Side-chain changes in a minibinder against a DUF2384 protein

A phenylalanine next to the C-terminus of the target sequence stood out at this site, ringed by side chains from a loop and two helices of a 70-residue minibinder. The target was a DUF2384 domain-containing protein from the Terrabacteria group. None of these binders was made or assayed; all structures and outcomes were computed.

Target sequence: MEARSGLRSGLRSGLEMTPRRAIETLEGGLGLGGAELAGALGASVRTVERWRTGQTYPQHESRERLADLVAVEHRLGETFANSEAGRAWLRSGNPYLGGLTPVEVLRAGRPDRVETALEAIDSGVFV

Starting binder: SPFSPVDDPEFRELMRKLFKSAKDPDPESFIKLKEEILEKFGSKMSDDELKQLIFHFSALGNKMKKRLAQ

Backbone model:
């Protein structure tokens, strides 16, 4: 059940994930539209579609960004009881993030900040 | 500003107790602590801070539910 994409695997079930599967996971789990996801990946909408269909394969940097976002999706699912709650949190202004929503922070290329915010919630730290 | 709940030592201590009541699960304490936090600090919070507090309550409740199932 390993993804064969060469995506950087954390310790995701199945260990590795294809670009198509990663993209679908992010769309469903984070509730991102095409432009939002492309922005978070630092790519155009067309480039992301080429990865999804297998017309091209993401370079190392793009695979790292995919893996980082997949880790955020996984952490979101661990933190909240259901995907609806997690997606609502992703779109709510957050004082810890300077008033930005987590989606805005993802689009700015800072999934590390979003993951830290989730870790704080899970540890009972209100920052 | 006159108040920030993030900086209040009493708020931080109540949140710490709330986390403990979720982790070493004690549902009665968990409910009482949520009520106390809202009573003491809820009206002093901005809308964004209150939303985040509710997300924290929900996430910690989820943690407690998982612990009770173990």
């Amino acid at each position: 059940m390993e993804a064969r994409s060469g995506l950087r695997s954390g310790l995701r079930s199945g260990l590795e994930m294809t670009p198509r599967r990663a993209i679908e996971t992010l769309e469903g789990g984070l509730g991102l539209g095409g432009a939002e996801l492309a922005g978070a990946l630092g790519a155009s909408v067309r480039t992301v579609e080429r990865w999804r269909t297998g017309q091209t394969y993401p370079q190392h940097e793009s695979r790292e960004r995919l893996a980082d976002l997949v880790a955020v999706e996984h952490r979101l699912g661990e933190t909240f009881a259901n995907s609806e709650a997690g997606r609502a949190w992703l779109r709510s202004g957050n004082p810890y993030l300077g008033g930005l929503t987590p989606v805005e922070v993802l689009r700015a290329g800072r999934p590390d900040r979003v993951e830290t915010a989730l870790e704080a919630i899970d540890s009972g730290v209100f920052v | 500003s006159p108040f920030s709940p993030v900086d209040d030592p009493e708020f931080r201590e109540l949140m710490r107790k709330l986390f403990k009541s979720a982790k070493d699960p004690d549902p009665e304490s968990f409910i009482k602590l949520k009520e106390e936090i809202l009573e003491k600090f809820g009206s002093k919070m901005s809308d964004d801070e209150l939303k985040q507090l509710i997300f924290h309550f929900s996430a910690l409740g989820n943690k407690m539910k998982k612990r009770l199932a173990q």

That phenylalanine, target Phe126, met the binder's loop residue Val6, Phe11 and Met15 of helix 1, and Gln52, Leu53 and His56 of helix 3. Each variant was built by mutating the working design, the best binder up to that point.

Mutating Lys63 to Glu lowered predicted affinity. This helix 3 lysine had formed a salt bridge with target Asp122, so the swap probably set two negative charges against each other. The variant could not be placed reliably on the target.

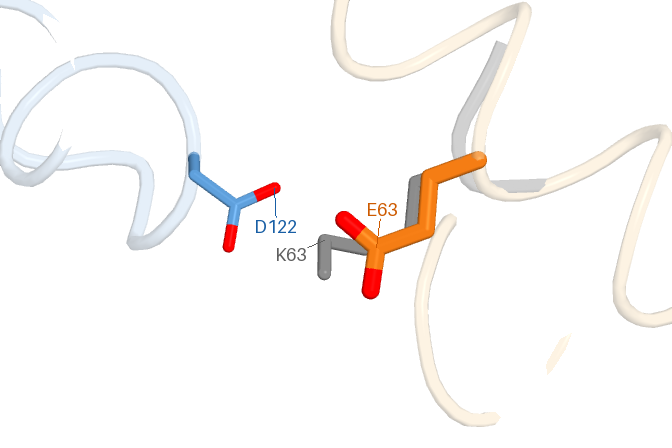
Lys63 to Glu overlaid on the earlier pose near target Asp122, with the old side chain gray, the new one orange and target residues blue. In every panel, a dashed line is a polar contact in that particular model; a bond that most other predictions lack is treated as absent in the text.

Val6 to Tyr with Phe55 to Ala underperformed in silico. Val6 had touched target Phe126 and Val127, while Phe55, on helix 3, had nestled among target Phe80, Ala88, Trp89 and Ser92. No dependable structure emerged, but alanine would leave that largely hydrophobic patch uncovered.

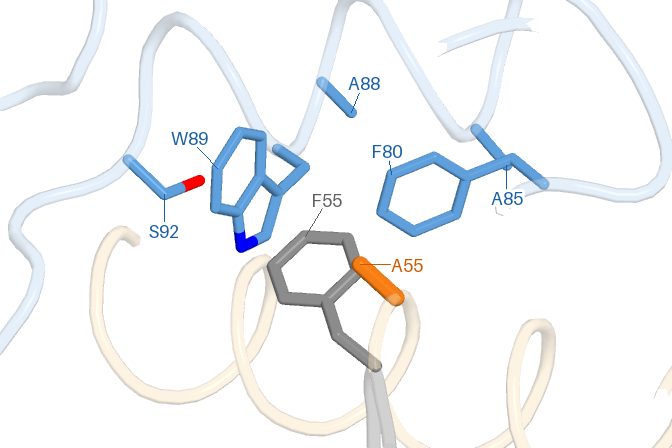
Phe55 to Ala, with target Phe80, Ala88, Trp89 and Ser92.

The variant pairing Phe55 to Lys with Ala59 to Ile ranked lower, and its position was uncertain. Lysine brought a charge toward the target's aromatic patch, and isoleucine added bulk where Ala59 had rested against target Thr79. Either could have been responsible.

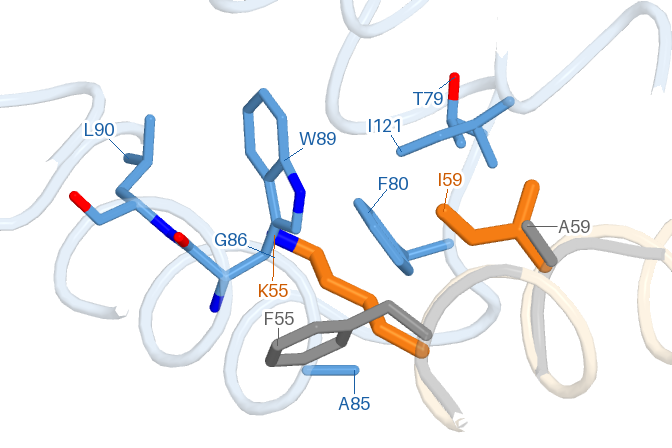
Phe55 to Lys and Ala59 to Ile, overlaid on the earlier pose near target Thr79, Phe80 and Trp89.

Predicted affinity fell with Asp48 to Asn, Gln52 to Asn and Lys66 to Glu, all on helix 3. Asp48 had lain against target Gly93 and Pro95. Gln52 had hydrogen-bonded to target Trp89, Asn94 and the Gly93 backbone, and Lys66 to the backbone of target Glu78. The new contacts were unresolved, but asparagine may have been too short at position 52, and glutamate could not replace lysine as a donor.

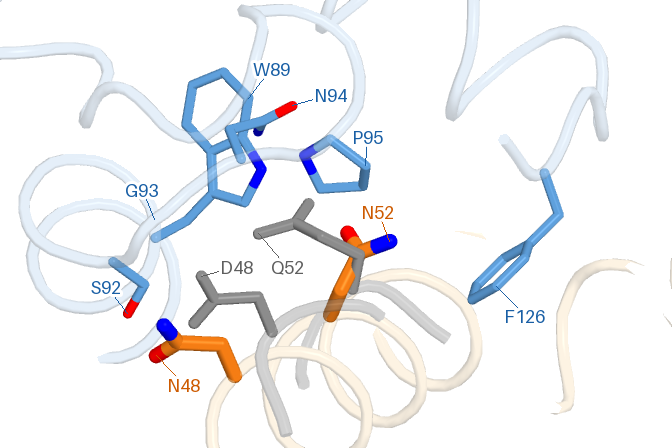
Gln52 to Asn and Asp48 to Asn, with target Trp89, Gly93, Asn94 and Pro95.

Asp48 to Leu, Gln52 to Leu and Lys63 to Asn together ranked lower, with no clear binding mode. Leucine could not supply glutamine's hydrogen bonds, nor asparagine the salt bridge to target Asp122, although the separate costs were unknown.

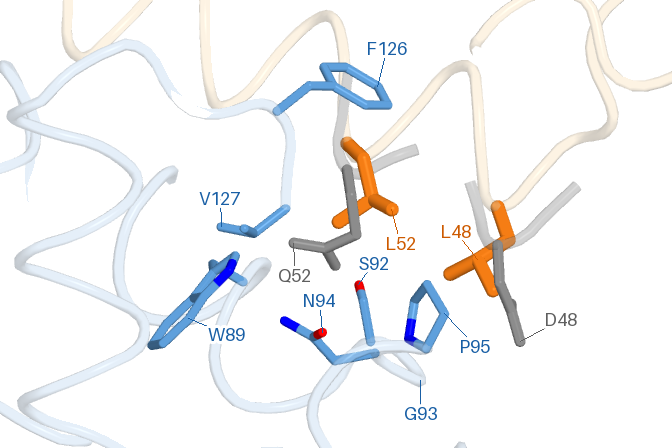
Gln52 to Leu and Asp48 to Leu, with target Trp89, Asn94 and Pro95.

Combining Leu53 to Arg with Phe55 to Lys underperformed in silico and left the complex poorly defined. Both original side chains had leaned on target rings, Leu53 on Phe126 and Phe55 on Phe80 and Trp89. Stripping water from charged groups to cover those rings was probably costly.

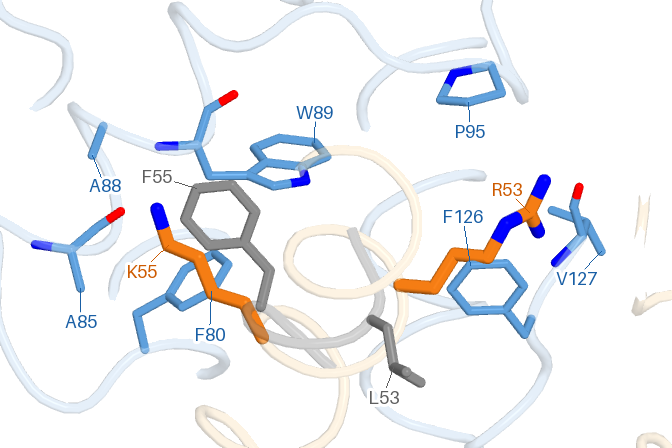
Phe55 to Lys and Leu53 to Arg, overlaid on the earlier pose near target Phe80, Trp89 and Phe126.

Phe11 to Met, Phe19 to Pro and Glu49 to Asp gave lower predicted affinity and no trustworthy placement. Phe11 had contacted target Phe126, and Phe19 target Ser123 and Gly124, while Glu49 only grazed the site. Proline, lacking a backbone amide hydrogen, may also have distorted helix 1.

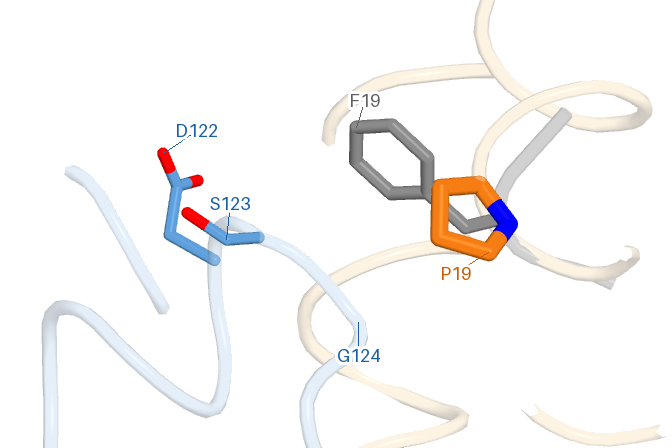
Phe19 to Pro, overlaid on the earlier pose near target Asp122, Ser123 and Gly124.

Ala59 to Leu, on its own, ranked lower. The variant's arrangement was uncertain, but alanine's methyl group had sat against target Thr79, and a larger side chain probably held helix 3 away from that surface.

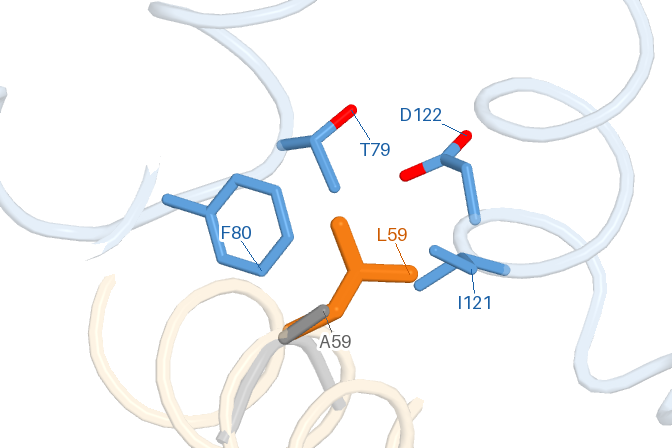
Ala59 to Leu, overlaid on the earlier pose near target Thr79, Phe80 and Ile121.

With Phe11 to Leu and Phe55 to Met, predicted affinity dropped and no convincing complex formed. Both replacements were hydrophobic, which suggested that at least one position needed a broad, flat ring against the target's aromatic residues.

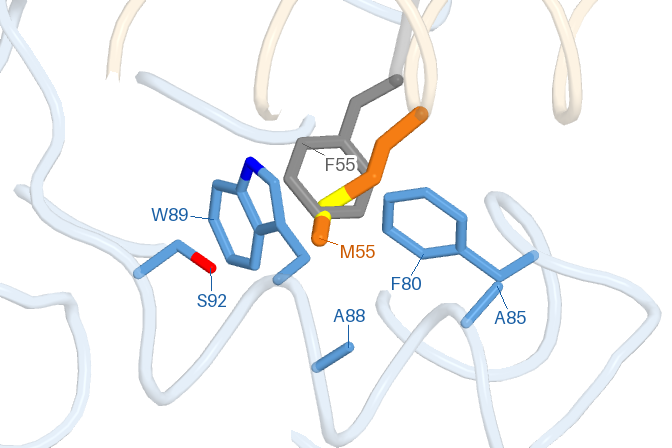
Phe55 to Met, with target Phe80, Ala88, Trp89 and Ser92.

Met64 to Leu with Lys66 to Arg outperformed the starting binder in silico and became the working design. Arginine kept the hydrogen bond to the backbone of target Glu78 and also lay against that residue. Position 64 made no lasting target contact before or after, so any contribution from leucine was presumably indirect.

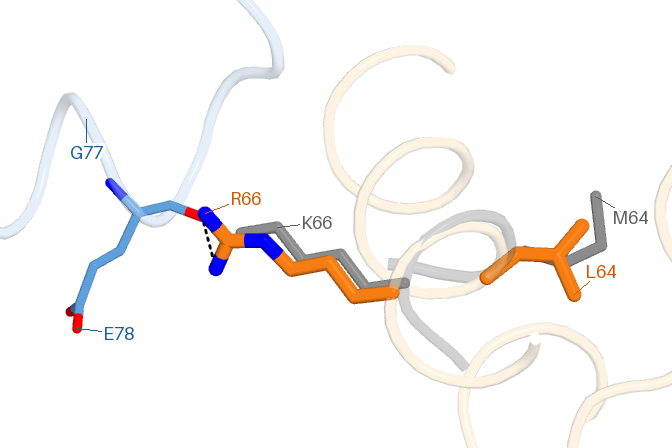
Lys66 to Arg and Met64 to Leu, with target Gly77 and Glu78.

Phe19 to His ranked far higher and was carried forward. Phenylalanine had simply rested on target Ser123, whereas histidine touched Ser123 and Gly124 and hydrogen-bonded to the target backbone at Asp122. A ring bearing a donor apparently suited this polar stretch. Elsewhere, target Tyr96 gained a contact with binder Val6 and a hydrogen bond with binder Glu49.

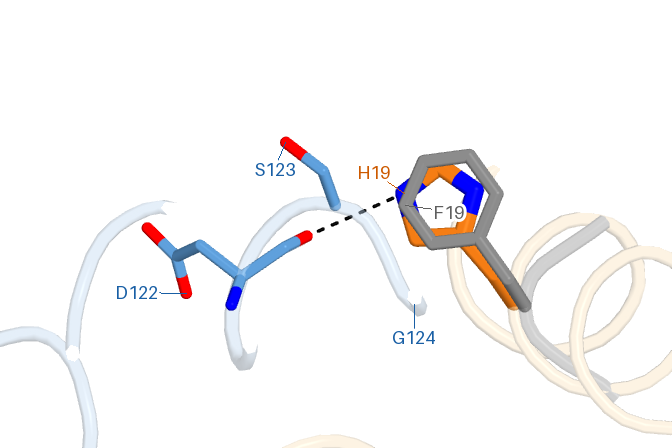
Phe19 to His, with target Asp122, Ser123 and Gly124.

Predicted affinity was far lower after Val6 to Ile and Leu60 to Ile. Position 6 kept target Phe126 but lost Tyr96, and position 60 lost its faint contact with target Ile121 and Asp122. Binder Lys63 gained a hydrogen bond to the target backbone, but His19, Glu49 and Asn62 of the binder each lost one to the target. Such scattered losses suggested that the whole binder had shifted.

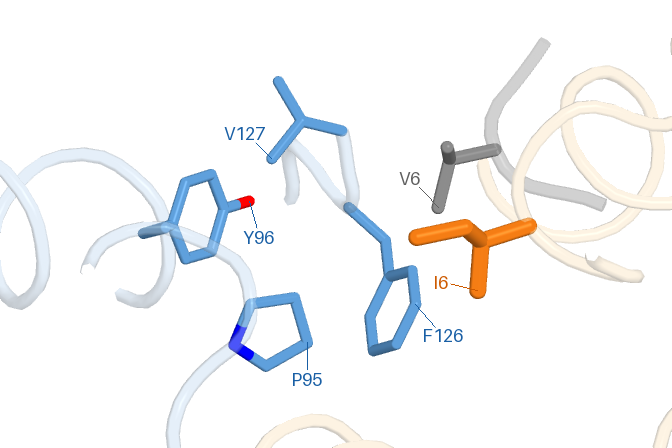
Val6 to Ile, with target Tyr96 and Phe126.

Gln52 to Asn with Arg66 to Ser underperformed by a wide margin in silico, giving no reliable structure. Both mutations shortened hydrogen-bonding side chains, plausibly putting target Trp89, Asn94 and the Glu78 backbone out of reach.

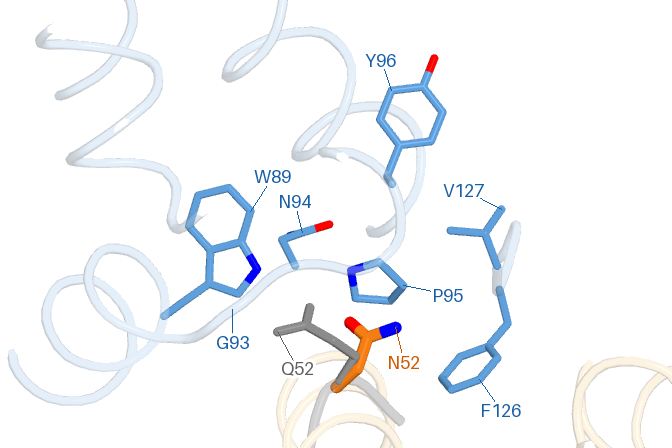
Gln52 to Asn, with target Trp89, Asn94, Tyr96 and Phe126.

Glu13 to Ala, Asp48 to Pro and Glu49 to His raised predicted affinity, and all three were kept. Proline retained the contact with target Pro95 from the start of helix 3, where its ring is usually tolerated. Position 49 traded a hydrogen bond to target Tyr96 for packing against Pro95 and Phe126, and binder Val6 also lost Tyr96. Position 13 stayed outside the interface. Better packing or the removal of negative charge might have explained the gain.

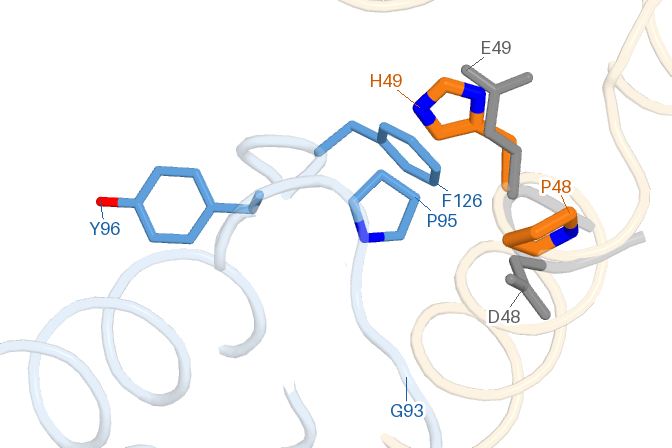
Glu49 to His and Asp48 to Pro, with target Pro95, Tyr96 and Phe126.

Met15 to Tyr with Ser58 to Leu ranked higher and became the working design. Methionine had only brushed target Gly124 and Phe126, while tyrosine's broad ring covered both, along with Val125. Leu58, like the serine, hardly reached the target. Binder His19 added a hydrogen bond to the backbone of target Gly124, and binder His56 reached target Val127, though binder Met45 and His49 let go of Phe126. The contacts pointed to tyrosine, but neither mutation was tried alone.

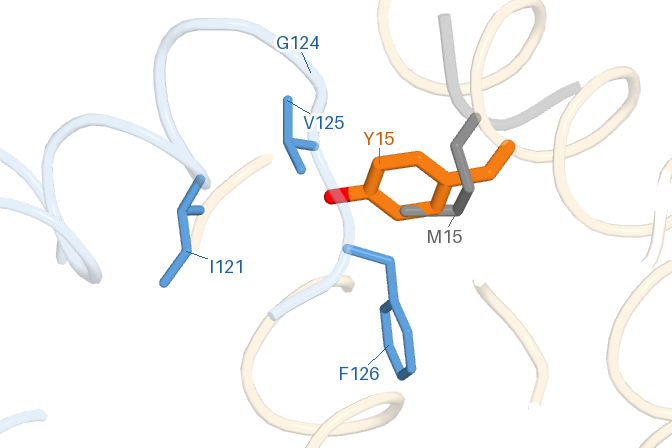
Met15 to Tyr, with target Gly124, Val125 and Phe126.

Pro48 to Gln with Lys63 to Met left predicted affinity about the same and was not adopted. Glutamine touched target Gly93 as well as Pro95, and methionine stayed against target Asp122 without the salt bridge. Target Val127 lost its contacts with binder His56 but gained one with Val6. The salt bridge therefore seemed dispensable, unless the other changes compensated.

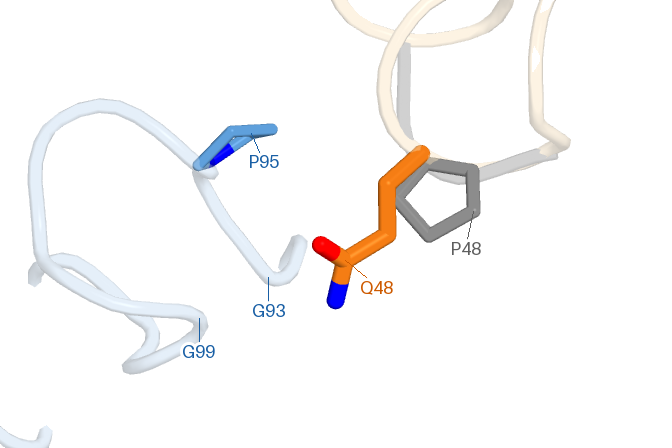
Pro48 to Gln, with target Gly93, Pro95 and Gly99.

Val6 to Ala with Leu58 to Ala ranked about level with the working design, which was retained. Position 6 lost target Tyr96 and most of its contact with Phe126, and position 58 lost its light touch on target Phe80 and Ala85. Binder Met45 returned to Phe126, perhaps offsetting this.

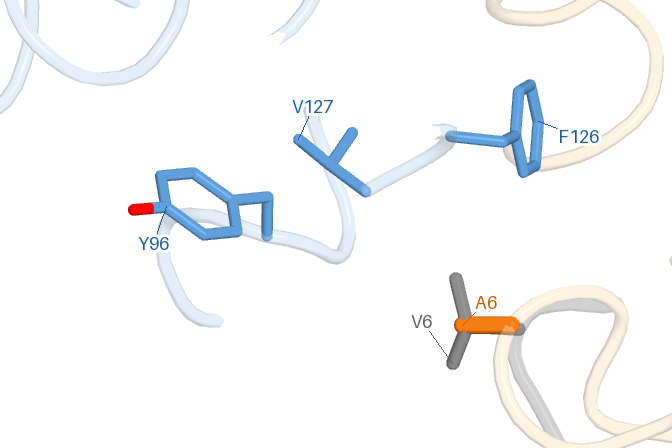
Val6 to Ala, with target Tyr96, Phe126 and Val127.

Val6 to Leu, Phe11 to Tyr and Ala59 to Gly sharply lowered predicted affinity and left the binding mode undetermined. The first two may have crowded target Phe126. Glycine removed the methyl group that had met target Thr79 and Phe80, and could have loosened helix 3.

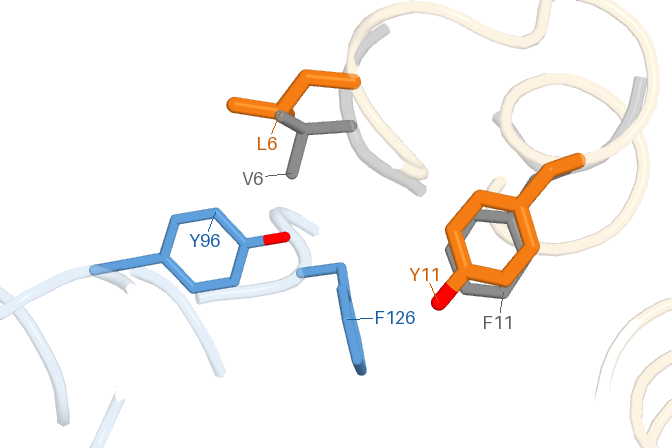
Val6 to Leu and Phe11 to Tyr, overlaid on the earlier pose near target Tyr96 and Phe126.

Gln52 to Val with Phe55 to Ile ranked far lower, with no settled position on the target. Valine could not hydrogen-bond to target Trp89 and Asn94, and the branched isoleucine probably fitted the aromatic patch less well than a ring.

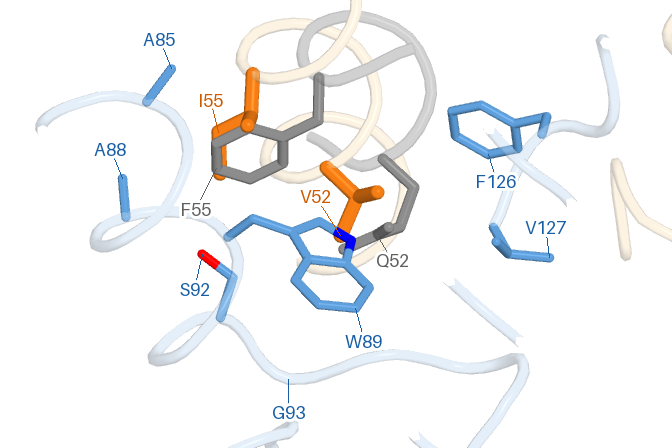
Gln52 to Val and Phe55 to Ile, with target Ala88, Trp89, Ser92 and Phe126.

The best design overall carried Glu13 to Ala, Met15 to Tyr, Phe19 to His, Asp48 to Pro, Glu49 to His, Ser58 to Leu, Met64 to Leu and Lys66 to Arg. It ranked far higher than the starting binder, and its interface was predicted with confidence.

Final binder: SPFSPVDDPEFRALYRKLHKSAKDPDPESFIKLKEEILEKFGSKMSDPHLKQLIFHFLALGNKLKRRLAQ

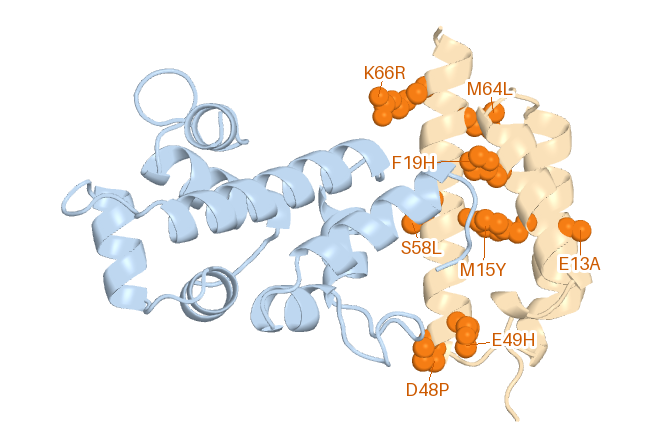
The final complex, with the target pale blue, the binder pale orange and side chains that differ from the start as orange spheres.

The predictions favored a binder that covered the target's rings and hydrogen-bonded to its backbone. On helix 3, that meant an aromatic Phe55 against target Phe80 and Trp89, a long, polar Gln52 reaching target Trp89 and Asn94, and a small Ala59 against target Thr79. Binder Phe11, Tyr15, Leu53 and His56 enclosed target Phe126. Binder His19, the clearest single gain, bonded to the target backbone at Asp122 and Gly124, as binder Asn62 and Arg66 did around Glu78.

The predictions disfavored a negative charge at binder position 63 and extra bulk at 59. On the weaker evidence of combined mutations, they also argued against enlarging Val6, putting proline at 19, making Gln52 shorter or nonpolar, removing the ring at 55, or placing charges at 53 and 55.